Client: The target is a DUF2732 family protein from Yersiniaceae: MMQKLTQPVRNSHSVDSVLLALNAARLDERKNAAAFFSSRLEVIACYITKRALTGIEAAEALRLEAERIQNETREMN

The starting nanobody is: QLQLVESGGGLVQAGGSMRLSCAASRNLEMLLAGWHRQAPGKQRELVAKIIDDRINYADSVKGRFTISRDNTKNTVYLQMNSLKVEDTAVYYCAAIFAEGQREYWGQGTQVTVSS

Predicted complex (target, then binder):
């Protein structure tokens, strides 16, 4: 799902302000997650290239990276 | 036990310059290096990163900050020019090495820009 704010409401009362703040926080979290995964993908691509990995080796490297990301996510609080 | 150690922070006047350094405690192949910052009351944000020969900057620092690295010294640098009060933050070095491919973080160095 997306929640795209096409026209923010500026003169909202306190309830509307809380809802806008919650939605903004959700969008920030999505952007942070996208940046995290994007960087990890760039790193693994760099690794594959620098080590001249075969397709089979690259697939294994990707599987291991997925496991590392999963483990790192569990360690977040 | 790999450690990243930042240095070079401190107090500087607006309009001034400062260079941060981040050295790895072991000689390992660095795939990604970057600088992040966290101002009081704000979330940590990416400032600059370098992967191989590709560099990305946050819009707020483009043209003023330059990231570079010296692979022979396992050190990454952040040259900060035309500093603004808004650049005041704790700056963190982060890196991913080919060995282990985990993200390592330094403890941070304070940069304070006074007007």
């Amino acid at each position: 799902m997306m929640q795209k704010l096409t026209q923010p409401v500026r003169n909202s009362h306190s309830v509307d302000s809380v809802l806008l703040a919650l939605n903004a926080a959700r969008l920030d979290e999505r952007k942070n997650a996208a940046a995290f995964f994007s960087s990890r993908l760039e790193v693994i691509a760099c690794y594959i290239t620098k080590r001249a990995l075969t397709g089979i080796e690259a697939a294994e490297a990707l599987r291991l990276e997925a496991e590392r990301i999963q483990n790192e996510t569990r360690e977040m609080n | 036990q790999l450690q990243l150690v930042e240095s070079g922070g401190g107090l500087v006047q607006a309009g001034g310059s400062m260079r941060l350094s981040c050295a790895a405690s072991r000689n390992l192949e660095m795939l990604l290096a970057g600088w992040h910052r966290q101002a009081p009351g704000k979330q940590r944000e990416l400032v600059a990163k370098i992967i191989d020969d590709r560099i990305n900057y946050a819009d707020s620092v483009k043209g003023r900050f330059t990231i570079s690295r010296d692979n022979t010294k396992n050190t990454v640098y952040l040259q900060m020019n035309s500093l603004k009060v808004e650049d005041t933050a704790v700056y963190y070095c982060a890196a991913i090495f080919a060995e282990g491919q985990r993200e390592y973080w330094g403890q941070g160095t304070q940069v304070t820009v006074s007007s």

Consultant: All the structures and binding effects discussed here are computed predictions, and none is a measurement.

Client: Numbering each chain sequentially, what does Leu32Tyr do in the binder's CDR1?

Consultant: Leu32 rests against the target's Val43. The variant ranks higher and becomes the baseline. Tyrosine keeps that contact, although binder Gln101 loses a hydrogen bond to target Arg68. The broader ring may cover the helix surface better, but the contacts alone don't explain the gain.

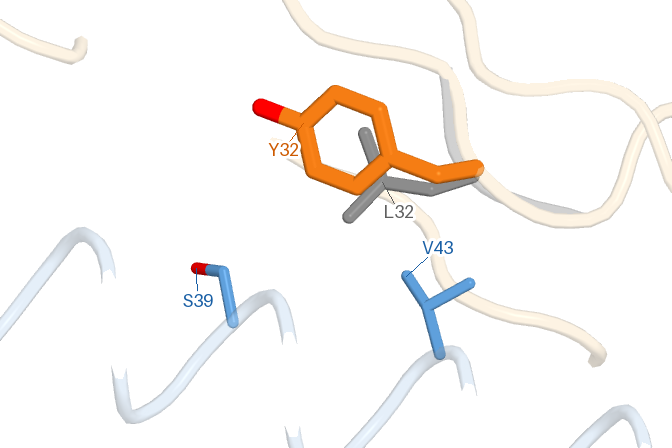
Leu32Tyr is shown beside target Ser39 and Val43, with the old side chain gray, the new one orange and target residues blue. Each close-up shows one of several predicted models, with close polar atoms joined by dashes; only those that persist from model to model count as bonds in the text.

Client: What about Gln101Ser, in CDR3?

Consultant: Gln101 lies against the target's Tyr47. With serine, predicted affinity is lower. No reliable model of the complex emerges, but serine may be too short to reach the ring.

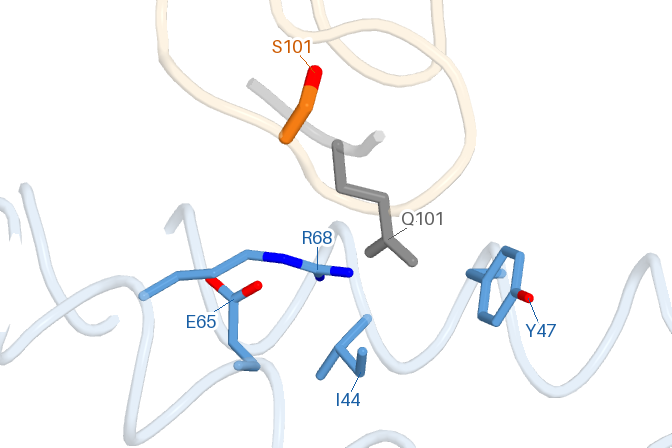
Gln101Ser is shown with target Ile44, Tyr47, Glu65 and Arg68.

Client: And Lys49Thr, in CDR2?

Consultant: Lys49 hydrogen-bonds to the target's Ser39. The substitution is predicted to be damaging. Its binding geometry is uncertain, though a short, branched threonine probably cannot span the same distance.

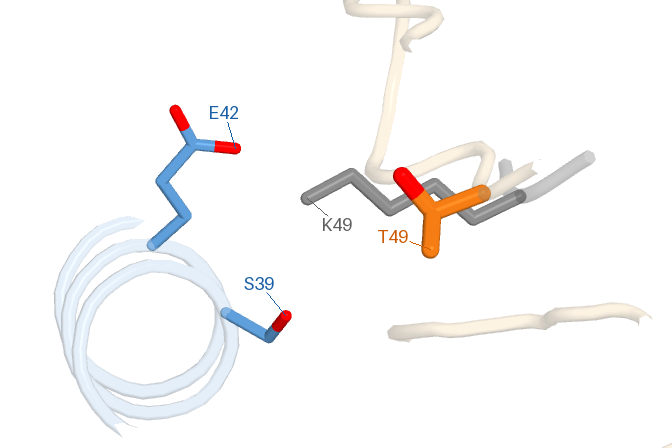
Lys49Thr appears with target Ser39 and Glu42.

Client: How does Leu31Phe fare in CDR1?

Consultant: Leu31 sits among the target's Val43, Tyr47 and Lys50, along one face of a helix. This variant scores below the baseline. It cannot be placed with confidence, so I can only infer that a rigid ring fits there less easily than leucine.

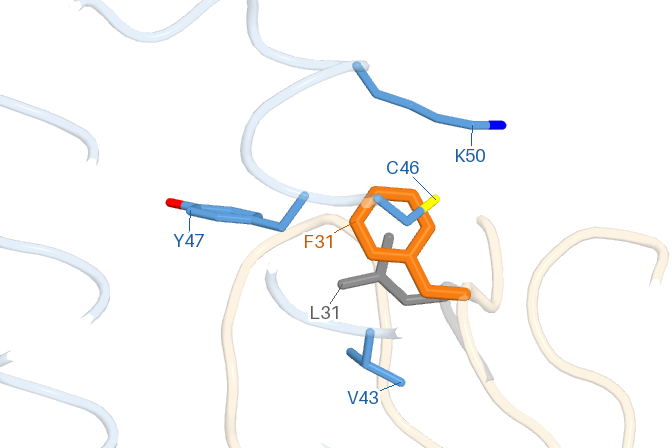
Leu31Phe is drawn with target Val43, Cys46, Tyr47 and Lys50.

Client: What happens with Leu31Tyr?

Consultant: It replaces the same leucine against target Val43, Tyr47 and Lys50, and is expected to give a weaker binder. Its contacts are unresolved, but the two results suggest that this spot prefers a smaller, aliphatic side chain.

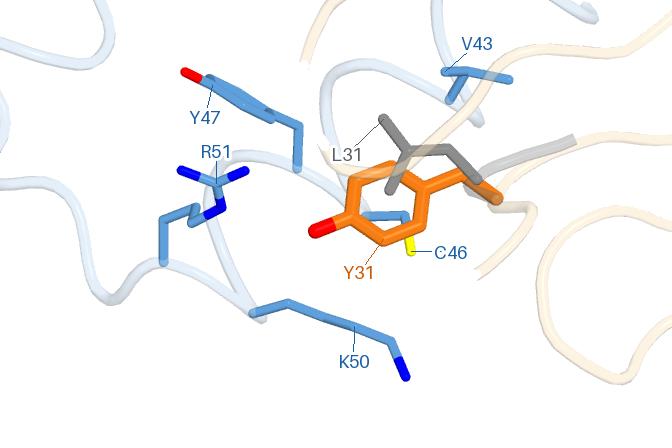
Leu31Tyr is shown with target Val43, Cys46, Tyr47, Lys50 and Arg51.

Client: Arg54Glu reverses a charge in CDR2. What follows?

Consultant: Arg54 only grazes the target's Glu42 in the baseline. The variant ranks lower. There is no dependable structure for it, but repulsion between the two glutamates is plausible, since charges interact even without close contact.

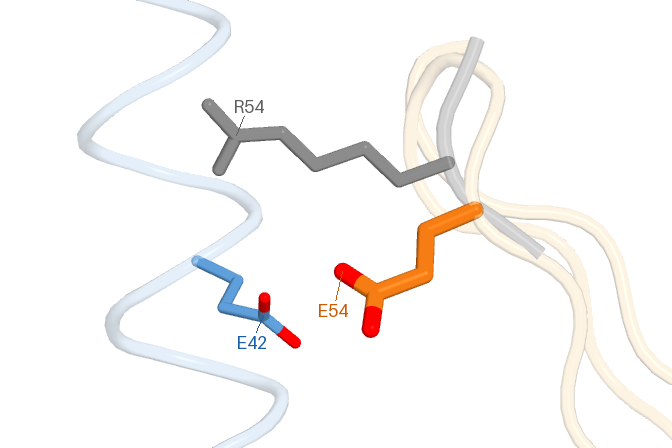
Arg54Glu appears with target Glu42.

Client: And Glu29Tyr, in the binder's CDR1?

Consultant: That glutamate forms a salt bridge with the target's Arg51. Predicted affinity is lower with tyrosine. Where the ring would sit is unclear, and losing the charge pair is the likely cost.

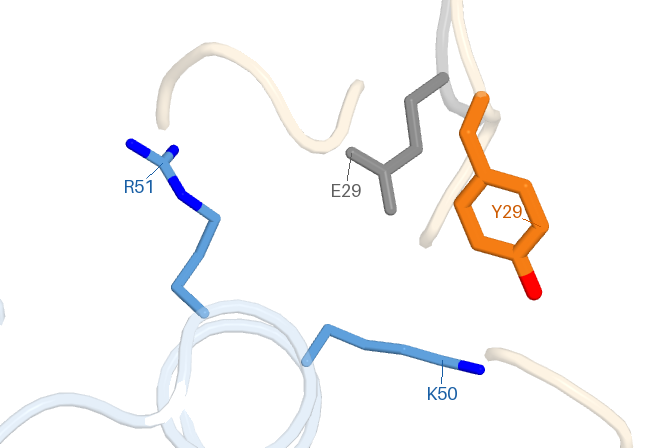
Glu29Tyr is drawn with target Lys50 and Arg51.

Client: What does Ile51Tyr do in CDR2?

Consultant: Ile51 nestles against the target's Ser39, Glu42 and Val43. The variant scores far below the baseline. No trustworthy arrangement is predicted, and tyrosine may simply be too large for a position so close to the helix.

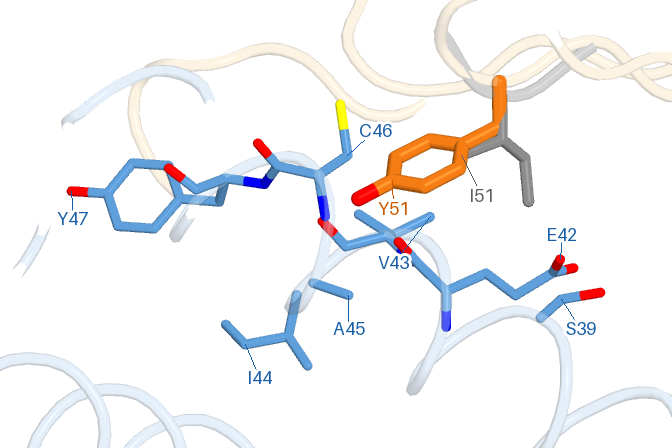
Ile51Tyr is laid onto the earlier design's pose, with target residues including Ser39, Glu42, Val43 and Cys46.

Client: How about Lys49Gln?

Consultant: This replaces the lysine that bonds to target Ser39. It is predicted to be tolerated, with about the same rank, so the baseline keeps lysine. Glutamine makes that hydrogen bond too. Set beside threonine, it suggests that reach and a polar tip matter more here than positive charge.

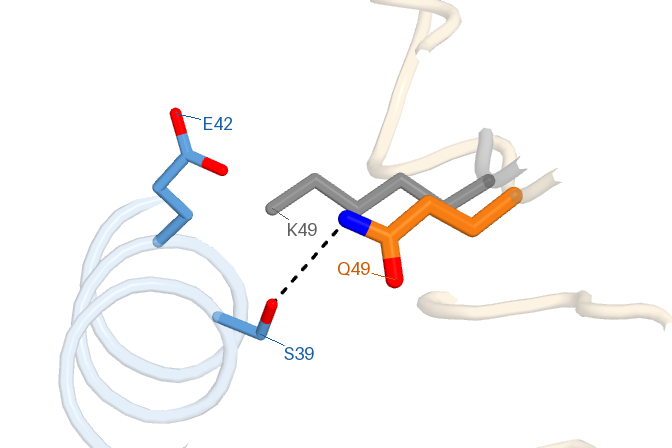
Lys49Gln is shown with target Ser39 and Glu42.

Client: What is the effect of Glu103Pro, in CDR3?

Consultant: Glu103 makes only marginal contact with the target's Phe36. The variant is expected to be a stronger binder, and Pro103 joins Tyr32 in the baseline. Proline presses against target Phe36 and Arg40. Elsewhere, binder Tyr32 adds contacts with target Phe36 and Ser39, and binder Gln43 reaches target Glu29, while binder Ile51 loses touch with target Val43. A compact nonpolar ring probably suits phenylalanine better than a carboxylate does, and it may also stiffen the loop.

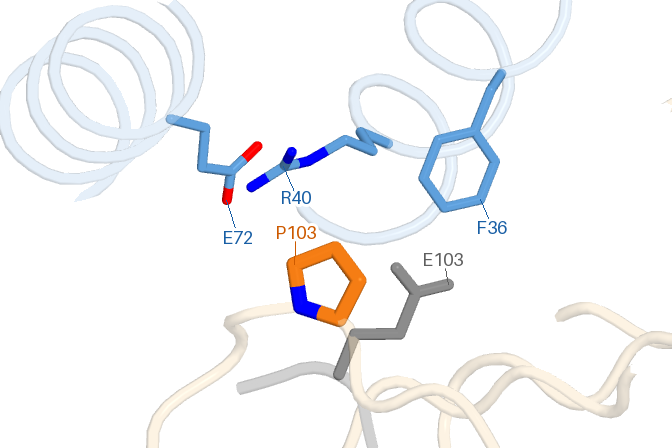
Glu103Pro appears with target Phe36, Arg40 and Glu72.

Client: And Gln101Leu on that baseline?

Consultant: The glutamine still leans on the target's Tyr47. Predicted affinity is higher with leucine, which is carried forward. It contacts target Ile44, Tyr47 and Arg68, and binder Ile51 regains target Val43. The likely reason is that isoleucine, an aromatic ring and the hydrocarbon stem of arginine offer a largely nonpolar site, better matched by leucine than by an amide.

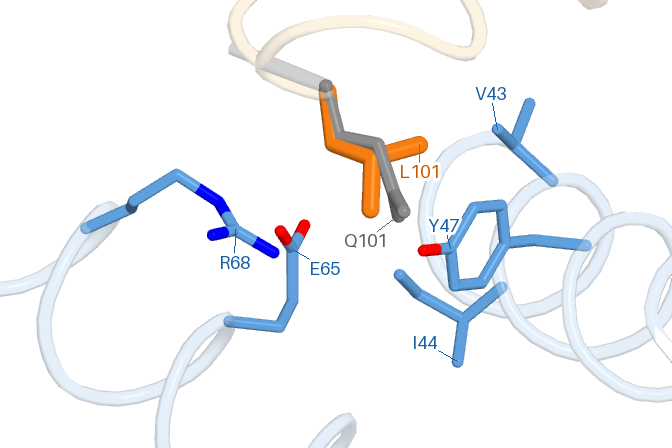
Gln101Leu is drawn with target Val43, Ile44, Tyr47, Glu65 and Arg68.

Client: What does Leu101Phe give?

Consultant: Leu101 touches the target's Ile44, Tyr47 and Arg68. Phenylalanine ranks far lower. Its ring meets target Val43, Ile44 and Tyr47, and the backbone of binder Gly100 gains a hydrogen bond to target Arg68. However, binder Leu31 loses target Lys50, and binder Lys49 loses a salt bridge to target Glu42. Accommodating the ring may shift the nanobody enough to disturb the other loops.

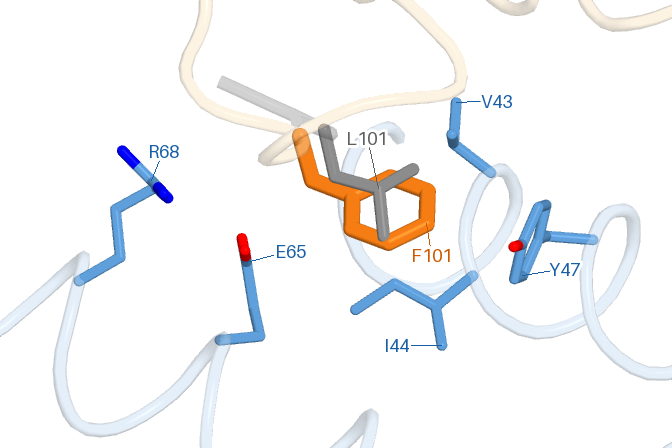
Leu101Phe is shown with target Val43, Ile44, Tyr47, Glu65 and Arg68.

Client: How does Leu31Phe behave with Leu101 and Pro103 present?

Consultant: Leu31 still lies against the target's Val43, Tyr47 and Lys50. The substitution is again predicted to be damaging. Phenylalanine keeps those partners and adds target Cys46, but binder Leu101 parts from target Ile44. Extra bulk here may compromise the fit elsewhere.

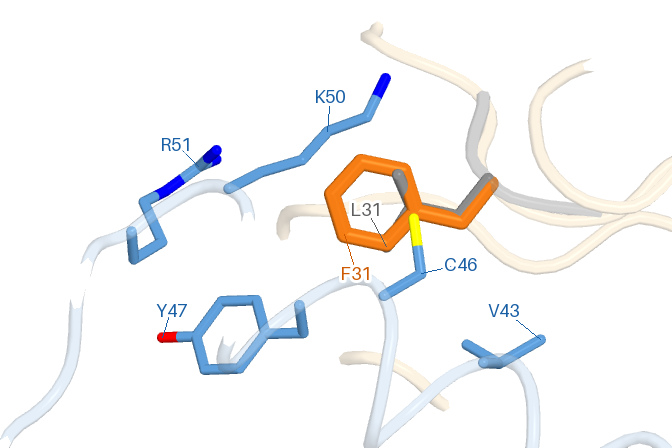
Leu31Phe appears with target Val43, Cys46, Tyr47, Lys50 and Arg51.

Client: What about Arg102Thr, in CDR3?

Consultant: Arg102 just brushes the target's Arg40, Arg68 and Glu72. The variant scores about level with the baseline and is not kept. Threonine skims target Arg68 and Glu72, so the position seems peripheral. Binder Leu101 loses target Ile44 here too, which suggests that this loss alone does not explain the Leu31Phe result.

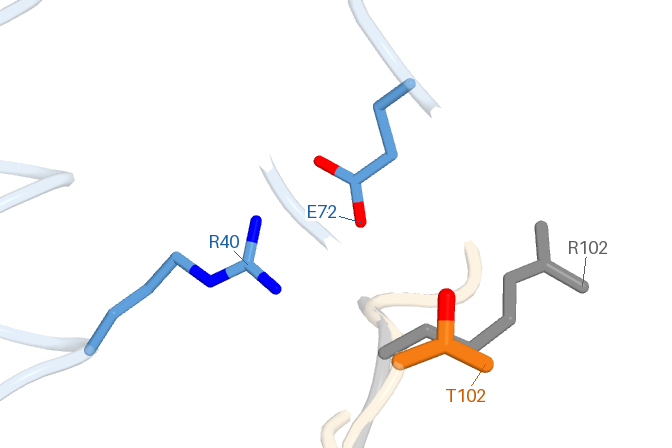
Arg102Thr is drawn with target Arg40 and Glu72.

Client: And Gly100Ala, in the same loop?

Consultant: Gly100 has only a glancing contact with the target's Arg68. Predicted affinity is essentially unchanged, and glycine stays. Alanine finds no lasting partner, and binder Leu101 again slips off target Ile44. The loop apparently has room for a methyl group but gains nothing from it.

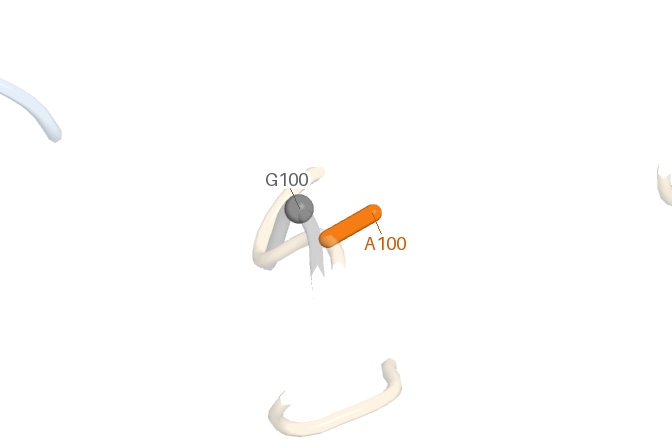
Gly100Ala is shown with no target residue close enough to draw.

Client: What comes of Leu101Asn?

Consultant: It removes the leucine set against the target's Ile44, Tyr47 and Arg68. This variant is expected to be a much weaker binder. Asparagine retains only the Arg68 contact. Because it is close to leucine in size, its polarity is the probable mismatch with this site.

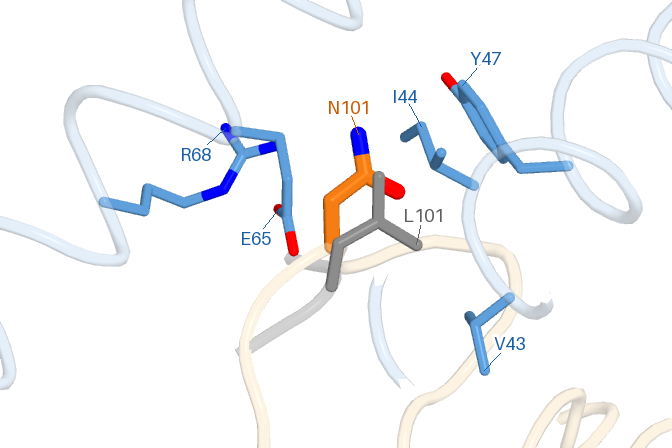
Leu101Asn appears with target Val43, Ile44, Tyr47, Glu65 and Arg68.

Client: How does Ala33Gly do in CDR1?

Consultant: Ala33 has no consistent contact with the target. The variant ranks about the same, and the baseline keeps alanine. Glycine does not engage the target either, so the methyl group probably contributes little to binding.

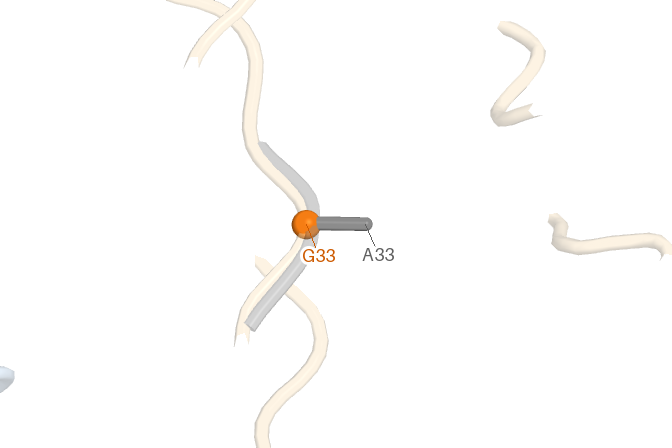
Ala33Gly is shown without target residues, as none lies near enough.

Client: Which design ranks highest overall?

Consultant: The Leu32Tyr/Gln101Leu/Glu103Pro variant, which scores far above the start. Its interface is predicted with moderate confidence, and its sequence is: QLQLVESGGGLVQAGGSMRLSCAASRNLEMLYAGWHRQAPGKQRELVAKIIDDRINYADSVKGRFTISRDNTKNTVYLQMNSLKVEDTAVYYCAAIFAEGLRPYWGQGTQVTVSS

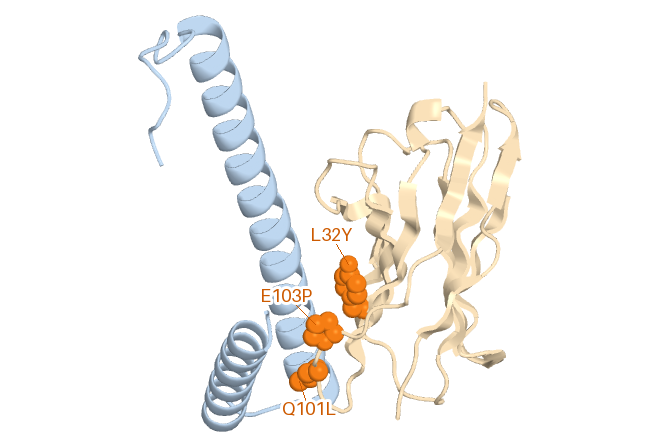
The whole final complex shows the target in pale blue and the binder in pale orange, with side chains that differ from the start as orange spheres.

Client: So what does this target want from a binder?

Consultant: The predictions favor closely fitted, mostly nonpolar cover for the target's helical surface at Phe36, Val43, Ile44 and Tyr47. On the binder, that means tyrosine at 32, proline at 103 and leucine at 101. Position 101 looks selective for both size and chemistry, since leucine outranks glutamine and is well ahead of phenylalanine and asparagine. Aliphatic Leu31 and Ile51 are also preferred to the aromatic replacements tried. Binder Ile96 and Ala98 add packing in the model, as do framework His36 and Trp105, though no variant tests them.

Around that core, the predictions favor complementary polar groups: an acid at binder 29 for target Arg51, and a long hydrogen-bonding side chain, lysine or glutamine, at binder 49 for target Ser39. Binder Asp52 also pairs with target Lys50 in the model, while binder positions 33, 100 and 102 tolerate the substitutions tried. The predictions disfavor aromatic bulk at binder 31, 51 and 101, short polar side chains at 49 and 101, and a negative charge at 54 near the target's Glu42.